Designing a nanobody against a Fibrobacter flavodoxin domain

The site on this flavodoxin domain-containing protein from Fibrobacter is chemically mixed. Its helices, strands and loops present aliphatic and aromatic side chains among polar and charged ones. A binder has to cover the nonpolar surface closely without stripping water from polar groups that it cannot pair.

The target sequence: MNSIIIYGSRYGSTKRYAERLAEITGLKAVFYTDVKNVADYDRVVYLGALCAGGVMGLKKTVCGLSASQELFVATVGLADPTDAENVNHIRGCIKKQVPASHYDESKIFHLRGAIDYTPMANKSTS

The starting binder, a 113-residue nanobody (VHH): QVQLQESGGGLVQPGGSLRLSCAASGTIFALLMAGWYRQAPGKERELVASIDVLGNADYAESVEGRFTISRDNVKNTLYLQMNSLKPEDTAMYYCRDLSFGSWGQGTQVTVSS

In silico complex, binder last:
């Protein structure tokens, strides 16, 4: 399995999540405009910030995917990801950006950008 | 769908230690928020510890300082190290995927003399 992390924003939590995931997994993390040979990967993990039109850079990235490639999407935004209305709205946007062959709600993660806006006062030692 | 399998429960004396494991499959575990819950007889299921995607952990007051949640994103496994165990810690322990809401089947921890 050959996997790549692609991220859609250099600002806020999106880049930070992508870099942390790369450290944990040992995978390469690449900004979406710098991606070369996306078809060489079996699995694409896309991290994107939420914007008015959906997930930043997602549509451009998925245009390069073949049907055989697996797509995982992680959204990063300020909205509470435990709120079903927020999640449903975000997923509605993704459904418009991603071909039906790659749209799979079990492969869509919703991350909060609260790290940039929330104090770390109760940090654990683990 | 996310599949979770707990192990590592058992019978232990007060003051002892156990390490619980939760193997995750069917997903990219590194992207999950995850946690441990427990349910003692006659009580509601309660959150014991949680860990976010970045590795930041939170604990219930009743276990803080004694329990440590951790994750191995290479092995797709969530851990709960339980030290200084008390009879009050006796419960069925459940792994939970906090991103999609999936539960494991549970592993029993019994602390008795």
């Amino acid at each position: 399995m050959n996997s790549i992390i692609i991220y859609g924003s250099r600002y806020g939590s999106t880049k930070r999540y992508a870099e942390r995931l790369a450290e944990i997994t040992g995978l390469k993390a690449v900004f979406y405009t710098d991606v070369k040979n996306v078809a060489d990967y079996d699995r694409v993990v896309y991290l994107g910030a939420l914007c008015a039109g959906g997930v930043m850079g997602l549509k451009k990235t998925v245009c390069g995917l073949s049907a055989s490639q697996e797509l995982f999407v992680a959204t990063v935004g300020l909205a509470d990801p435990t709120d079903a209305e927020n999640v449903n709205h975000i997923r509605g946007c993704i459904k418009k950006q991603v071909p039906a062959s790659h749209y799979d709600e079990s492969k869509i993660f919703h991350l909060r950008g609260a790290i940039d806006y929330t104090p770390m006062a109760n940090k654990s030692t683990s | 769908q996310v599949q979770l399998q707990e192990s590592g429960g058992g019978l232990v004396q007060p003051g002892g230690s156990l390490r619980l494991s939760c193997a995750a499959s069917g997903t990219i575990f590194a992207l999950l928020m995850a946690g441990w819950y427990r349910q003692a007889p006659g009580k509601e299921r309660e959150l014991v510890a949680s860990i976010d995607v970045l590795g930041n952990a939170d604990y219930a007051e009743s276990v803080e300082g004694r329990f440590t949640i951790s994750r191995d994103n290479v092995k797709n496994t969530l851990y709960l190290q339980m030290n200084s165990l008390k009879p009050e810690d006796t419960a069925m322990y459940y792994c939970r995927d906090l991103s999609f809401g999936s539960w494991g089947q549970g592993t029993q921890v019994t602390v008795s003399s």

Residues are numbered sequentially along each chain, not by an antibody scheme. All structures and changes in binding described here come from computation, and none has been checked by measurement.

At the outset, the binder's CDR1 lays Ile28 against target Phe72, Leu31 against Leu21 and Phe109, and Leu32 against Phe109. In CDR2, Val53 and Leu54 meet target Tyr17, and Leu54 also reaches Arg20. Framework Asn73 touches target Ile24, while CDR3 Phe100 rests on Ser106, Ile108 and Phe109. Each mutant is compared with the working design, the best so far, which begins as this sequence.

1. Asp58Gln leaves predicted binding about the same. This CDR2 position has no lasting contact with the target as either the acid or the amide, so the charge appears to matter little in this pose. The binder shifts and its Ala30 settles against target Ile24, without a net benefit. Asp58 stays.

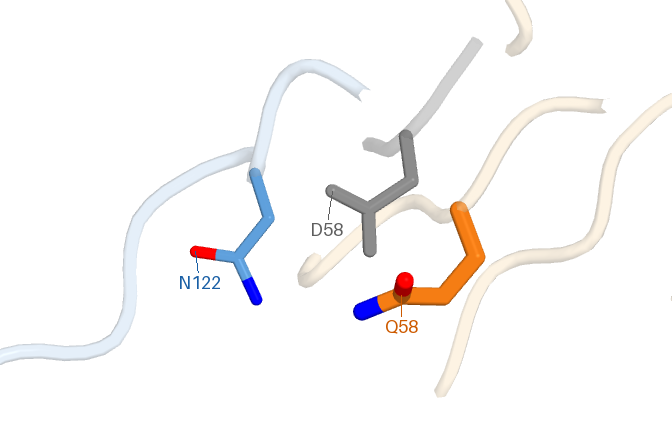
Asp58Gln with target Asn122; in all close-ups the old side chain is gray, the new one orange and the target's residues blue. The close-ups each come from a single predicted structure, whose polar contacts are dashed; only those that persist from model to model count as bonds in the text.

2. Asn56Ile ranks about level with the working design. The pose moves, but neither the asparagine nor the isoleucine holds a contact from this part of CDR2. A hydrophobic side chain presumably gains little when it has nothing to bury itself against, and Asn56 is retained.

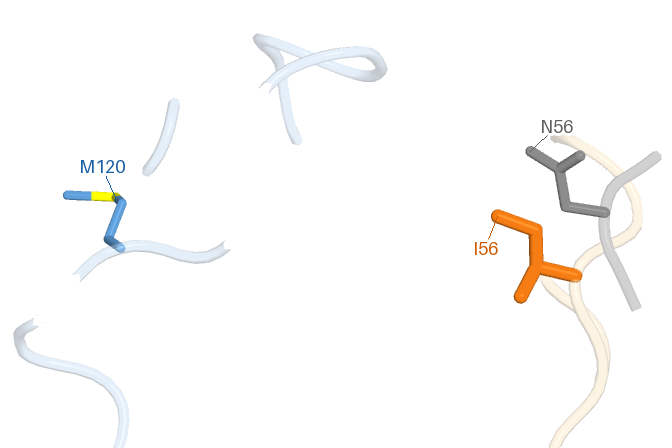
Asn56Ile with target Met120.

3. Ile28Arg is predicted to impair binding. The isoleucine in CDR1 lies against the ring of target Phe72, whereas the arginine mutant cannot be placed reliably on the target. The likely cost is the exchange of a compact nonpolar contact for a long, charged group that prefers water. Ile28 stays.

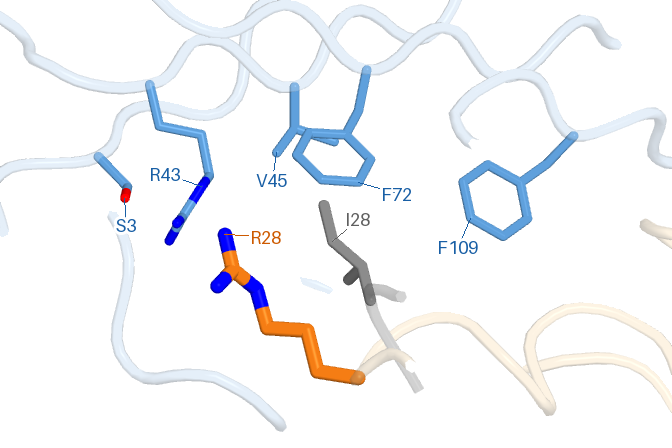
Ile28Arg with target Val45, Phe72 and Phe109 among the residues shown.

4. Leu31Ser is a poorer predicted binder. This CDR1 leucine spans target Leu21 on a helix and Phe109 on a strand, and with serine no dependable pose emerges. A short, polar side chain probably leaves that hydrophobic space unfilled, so the leucine is kept.

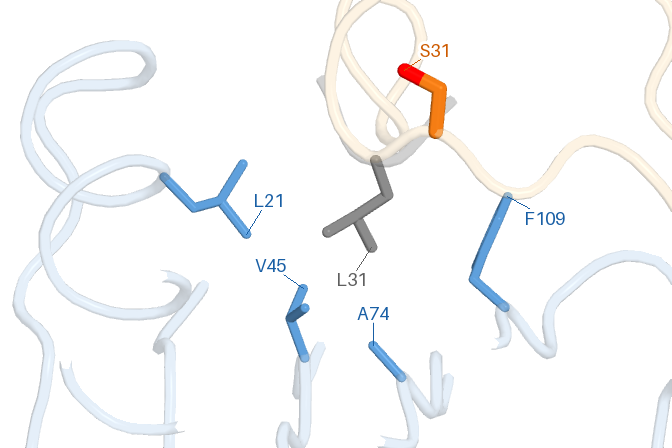
Leu31Ser with target Leu21, Val45, Ala74 and Phe109.

5. Phe100Gly ranks about the same as the working design. Glycine removes the CDR3 ring that touches target Ser106, Ile108 and Phe109, which suggests that this packing contributes little at this stage. The mutant's pose is uncertain, however, so the tie is weak evidence and the contacts do not explain it. Phe100 remains.

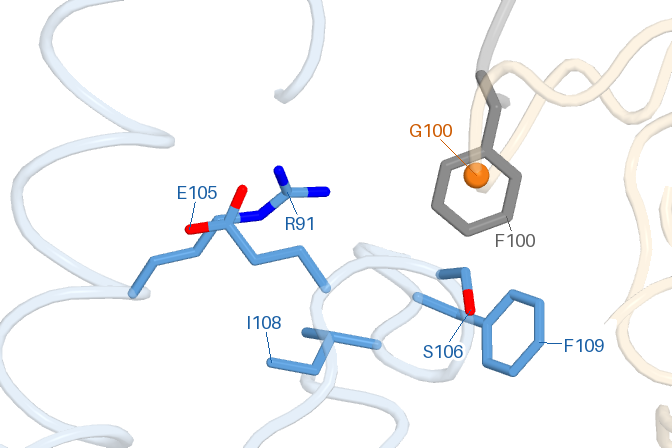
Phe100Gly with target Ser106, Ile108 and Phe109 among the residues shown.

6. Leu32Tyr ranks lower. The CDR1 leucine sits against target Phe109, and the tyrosine mutant has no well-defined placement. Although two aromatic rings can pack well, the longer, more rigid tyrosine and its hydroxyl may not fit where leucine does. The substitution is dropped.

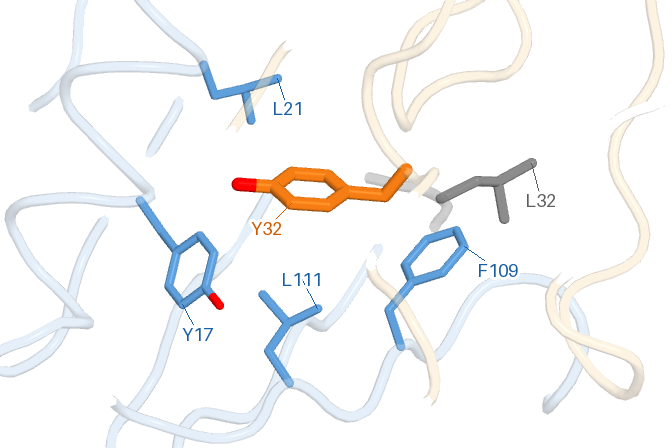
Leu32Tyr with target Tyr17, Leu21, Phe109 and Leu111.

7. Leu31Trp is predicted to impair binding. Tryptophan offers plenty of nonpolar surface, yet no trustworthy pose replaces the one in which leucine meets target Leu21 and Phe109. Taken with the serine mutant, this suggests that the position needs a hydrophobic side chain of moderate size. Leu31 stays.

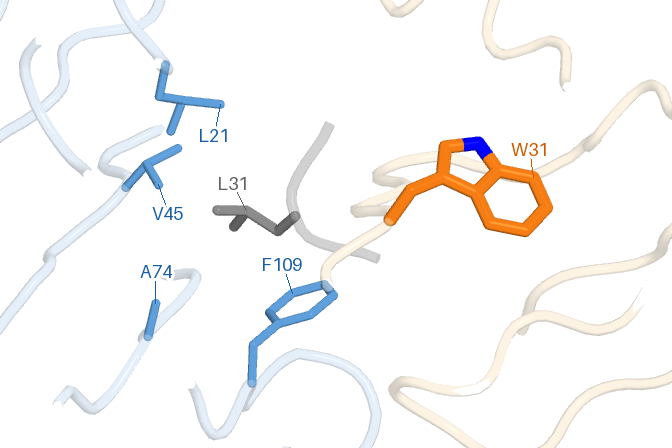
Leu31Trp, laid onto the earlier design's pose, with target Leu21, Val45, Ala74 and Phe109.

8. Ala30Gln gives a poorer predicted binder. The CDR1 alanine only grazes target Leu21, Ile24 and Thr25, and the glutamine mutant's position on the target is unresolved. A light contact need not mean spare room, and a longer, polar side chain may crowd this helix. Ala30 is retained.

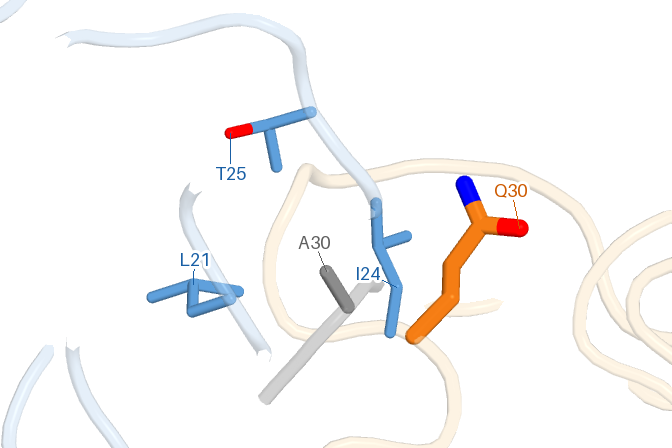
Ala30Gln with target Leu21, Ile24 and Thr25.

9. Leu32Ala ranks below the working design. Trimming the side chain to a methyl group removes the atoms best placed to reach target Phe109, and the modelled complex becomes unreliable. With both a smaller and a larger residue faring worse, leucine's size and shape seem to suit this position, and it is kept.

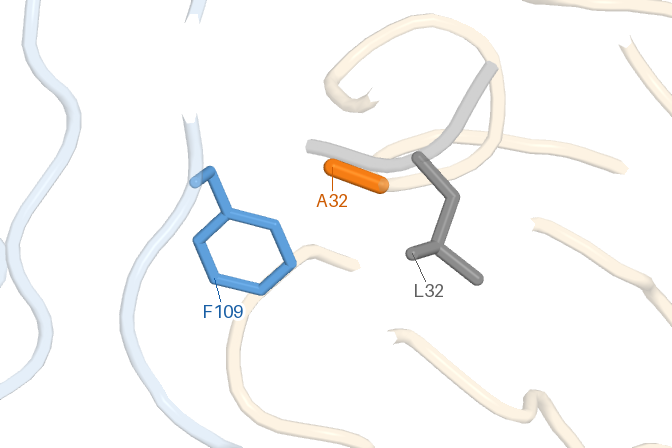
Leu32Ala with target Phe109.

10. Thr27Tyr is predicted to impair binding. The CDR1 threonine just brushes target Phe109, and the tyrosine mutant yields no convincing pose. The ring might crowd the interface or alter the loop's shape, but so slight a starting contact does not settle the cause. Thr27 stays.

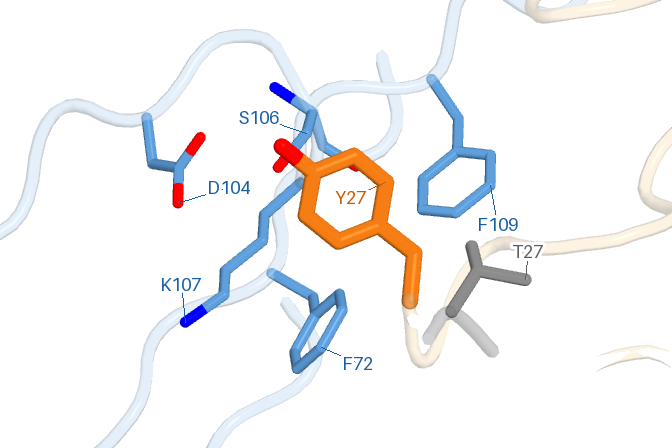
Thr27Tyr, laid onto the earlier design's pose, with target Phe72 and Phe109 among the residues shown.

11. Met33Tyr is predicted to improve binding. The CDR1 methionine has no persistent contact, whereas tyrosine reaches Pro81 in a target loop, and an aromatic face is a good partner for a proline ring. The pose also shifts: binder Ala30 meets target Ile24, Ser99 gains a backbone hydrogen bond with target Arg91, and Phe100 leaves target Phe109. The gain may reflect both the new ring contact and this reseating. The mutant becomes the working design.

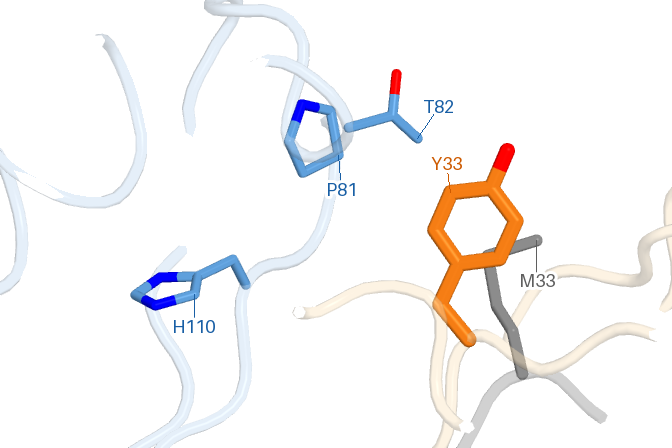
Met33Tyr with target Pro81, Thr82 and His110.

12. Phe100Gln ranks lower than the new working design. The CDR3 phenylalanine now lies against target Ala84 and Val87, and with glutamine the binder cannot be positioned with confidence. An amide is plausibly a poor match for these nonpolar neighbours. The earlier glycine tie came from a different pose and need not apply here. Phe100 is kept.

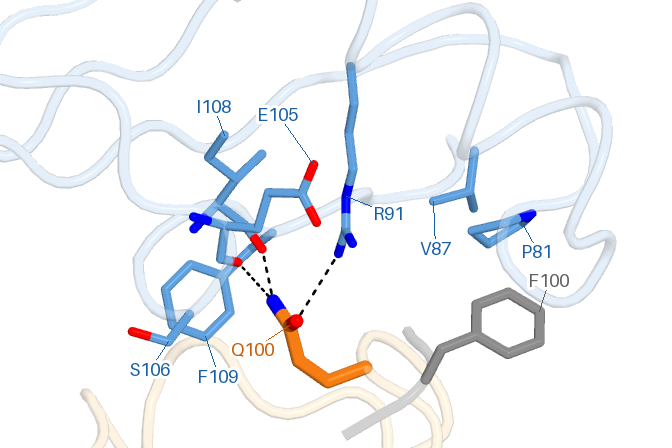
Phe100Gln with target Val87 and Arg91 among the residues shown.

13. Val53Leu is a better predicted binder. In CDR2, valine touches target Tyr17 and Leu111, while leucine keeps Tyr17 and trades Leu111 for Arg20 and Leu21. Its extra reach probably lets it fit more fully along that helix. As the binder shifts, Leu31 loses a contact with target Ala74 and Ser99 loses its hydrogen bond with Arg91. Leu53 is carried forward alongside Tyr33.

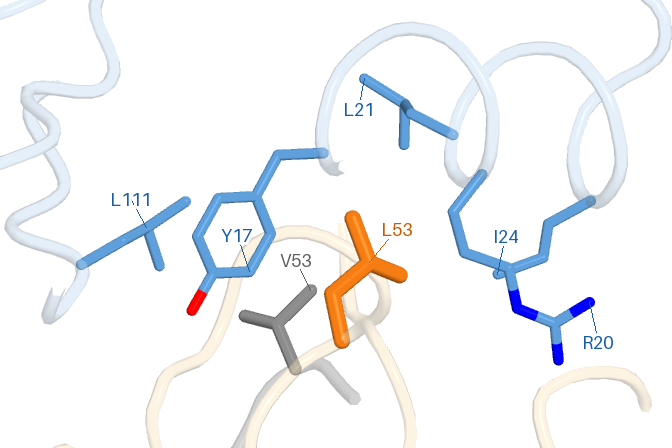
Val53Leu with target Tyr17, Arg20, Leu21, Ile24 and Leu111.

14. Leu54Phe is predicted to impair binding. This CDR2 leucine nestles against target Arg16, Tyr17 and Arg20, where the arginines' aliphatic stems can provide nonpolar surface. With phenylalanine the pose changes and the position keeps no stable contact. The flat ring apparently fits less well than the branched chain, so Leu54 stays.

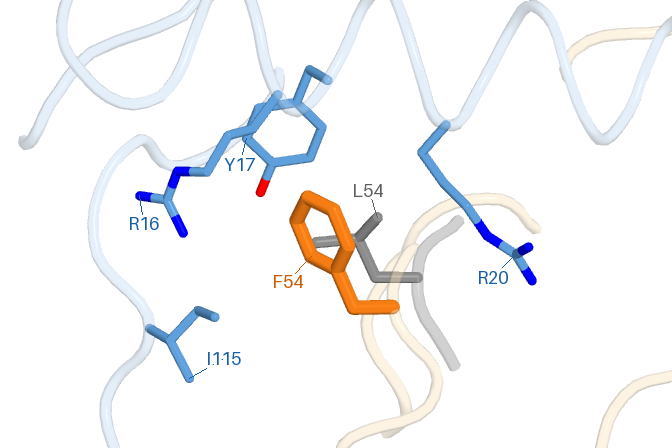
Leu54Phe with target Arg16, Tyr17, Arg20 and Ile115.

15. Gly55Asp ranks far higher. The CDR2 glycine makes no sustained contact, but aspartate forms a salt bridge with target Arg20. In the shifted pose, three unchanged binder residues also engage target Arg112: Asp52 and Asp58 through salt bridges, and Asn56 through a backbone hydrogen bond. The size of the gain probably reflects this whole network, with an acidic loop paired to two arginines. Asp55 joins the working design.

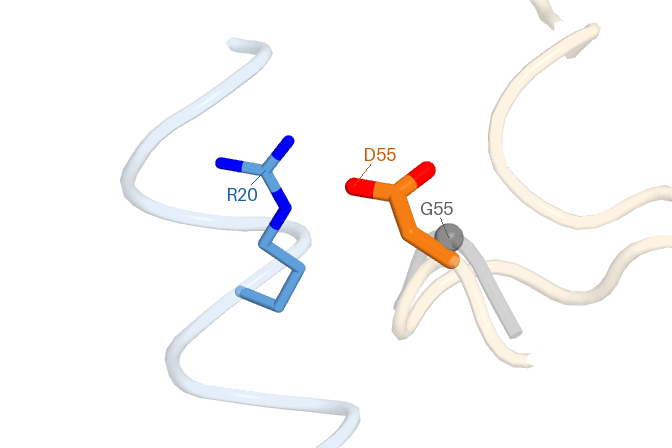
Gly55Asp with target Arg20.

16. Phe100Gln, made this time in the design carrying Asp55, is a far poorer predicted binder. Phenylalanine here rests on target Arg91. Glutamine instead hydrogen-bonds to the backbone of target Ser106 and Ile108 and touches Phe109. Meanwhile binder Leu32 loses Phe109, and Asp52 and Asn56 lose their bonds with Arg112. The new hydrogen bonds seem to come at the expense of more valuable contacts elsewhere, and Phe100 remains.

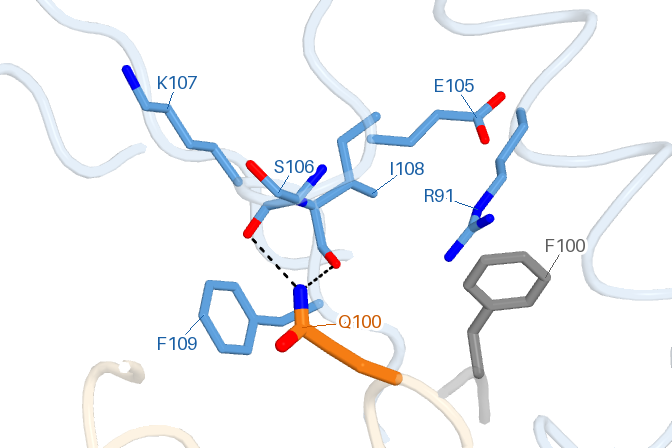
Phe100Gln with target Arg91, Ser106, Ile108 and Phe109 among the residues shown.

The best design overall is Met33Tyr + Val53Leu + Gly55Asp. It ranks far higher than the start, and its interface is predicted with confidence.

Its sequence: QVQLQESGGGLVQPGGSLRLSCAASGTIFALLYAGWYRQAPGKERELVASIDLLDNADYAESVEGRFTISRDNVKNTLYLQMNSLKPEDTAMYYCRDLSFGSWGQGTQVTVSS

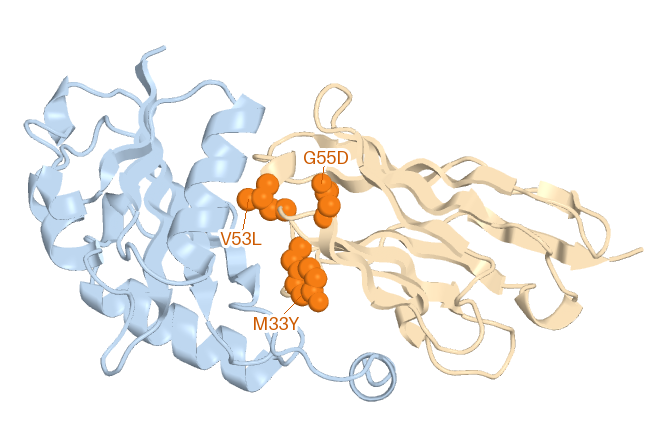
The final complex, with the target pale blue, the binder pale orange and the side chains that differ from the start as orange spheres.

For this target, the predictions favor a closely fitted hydrophobic patch with acidic residues beside it. CDR1 supplies much of that patch, with Ile28 on target Phe72, a small Ala30 on Ile24, Leu31 on Leu21 and Phe109, and Leu32 on Phe109. Tyr33 extends it to target Pro81 and Arg112. In CDR2, leucines at 53 and 54 suit the helix bearing Tyr17 and Arg20.

The favored charges are Asp55 opposite target Arg20, and Asp52 and Asp58 opposite Arg112, supported by Asn56. Positions 56 and 58 look indifferent early on, but those substitutions precede the pose that engages them. In CDR3, phenylalanine is preferred to glutamine at 100, where it ends up against target Arg91.

The predictions argue against arginine at binder position 28, shrinking or enlarging the leucines at 31 and 32, adding bulk at 27 or 30, and phenylalanine at 54. They also disfavor gaining local hydrogen bonds at the cost of the packing on target Phe109 and the network around Arg112.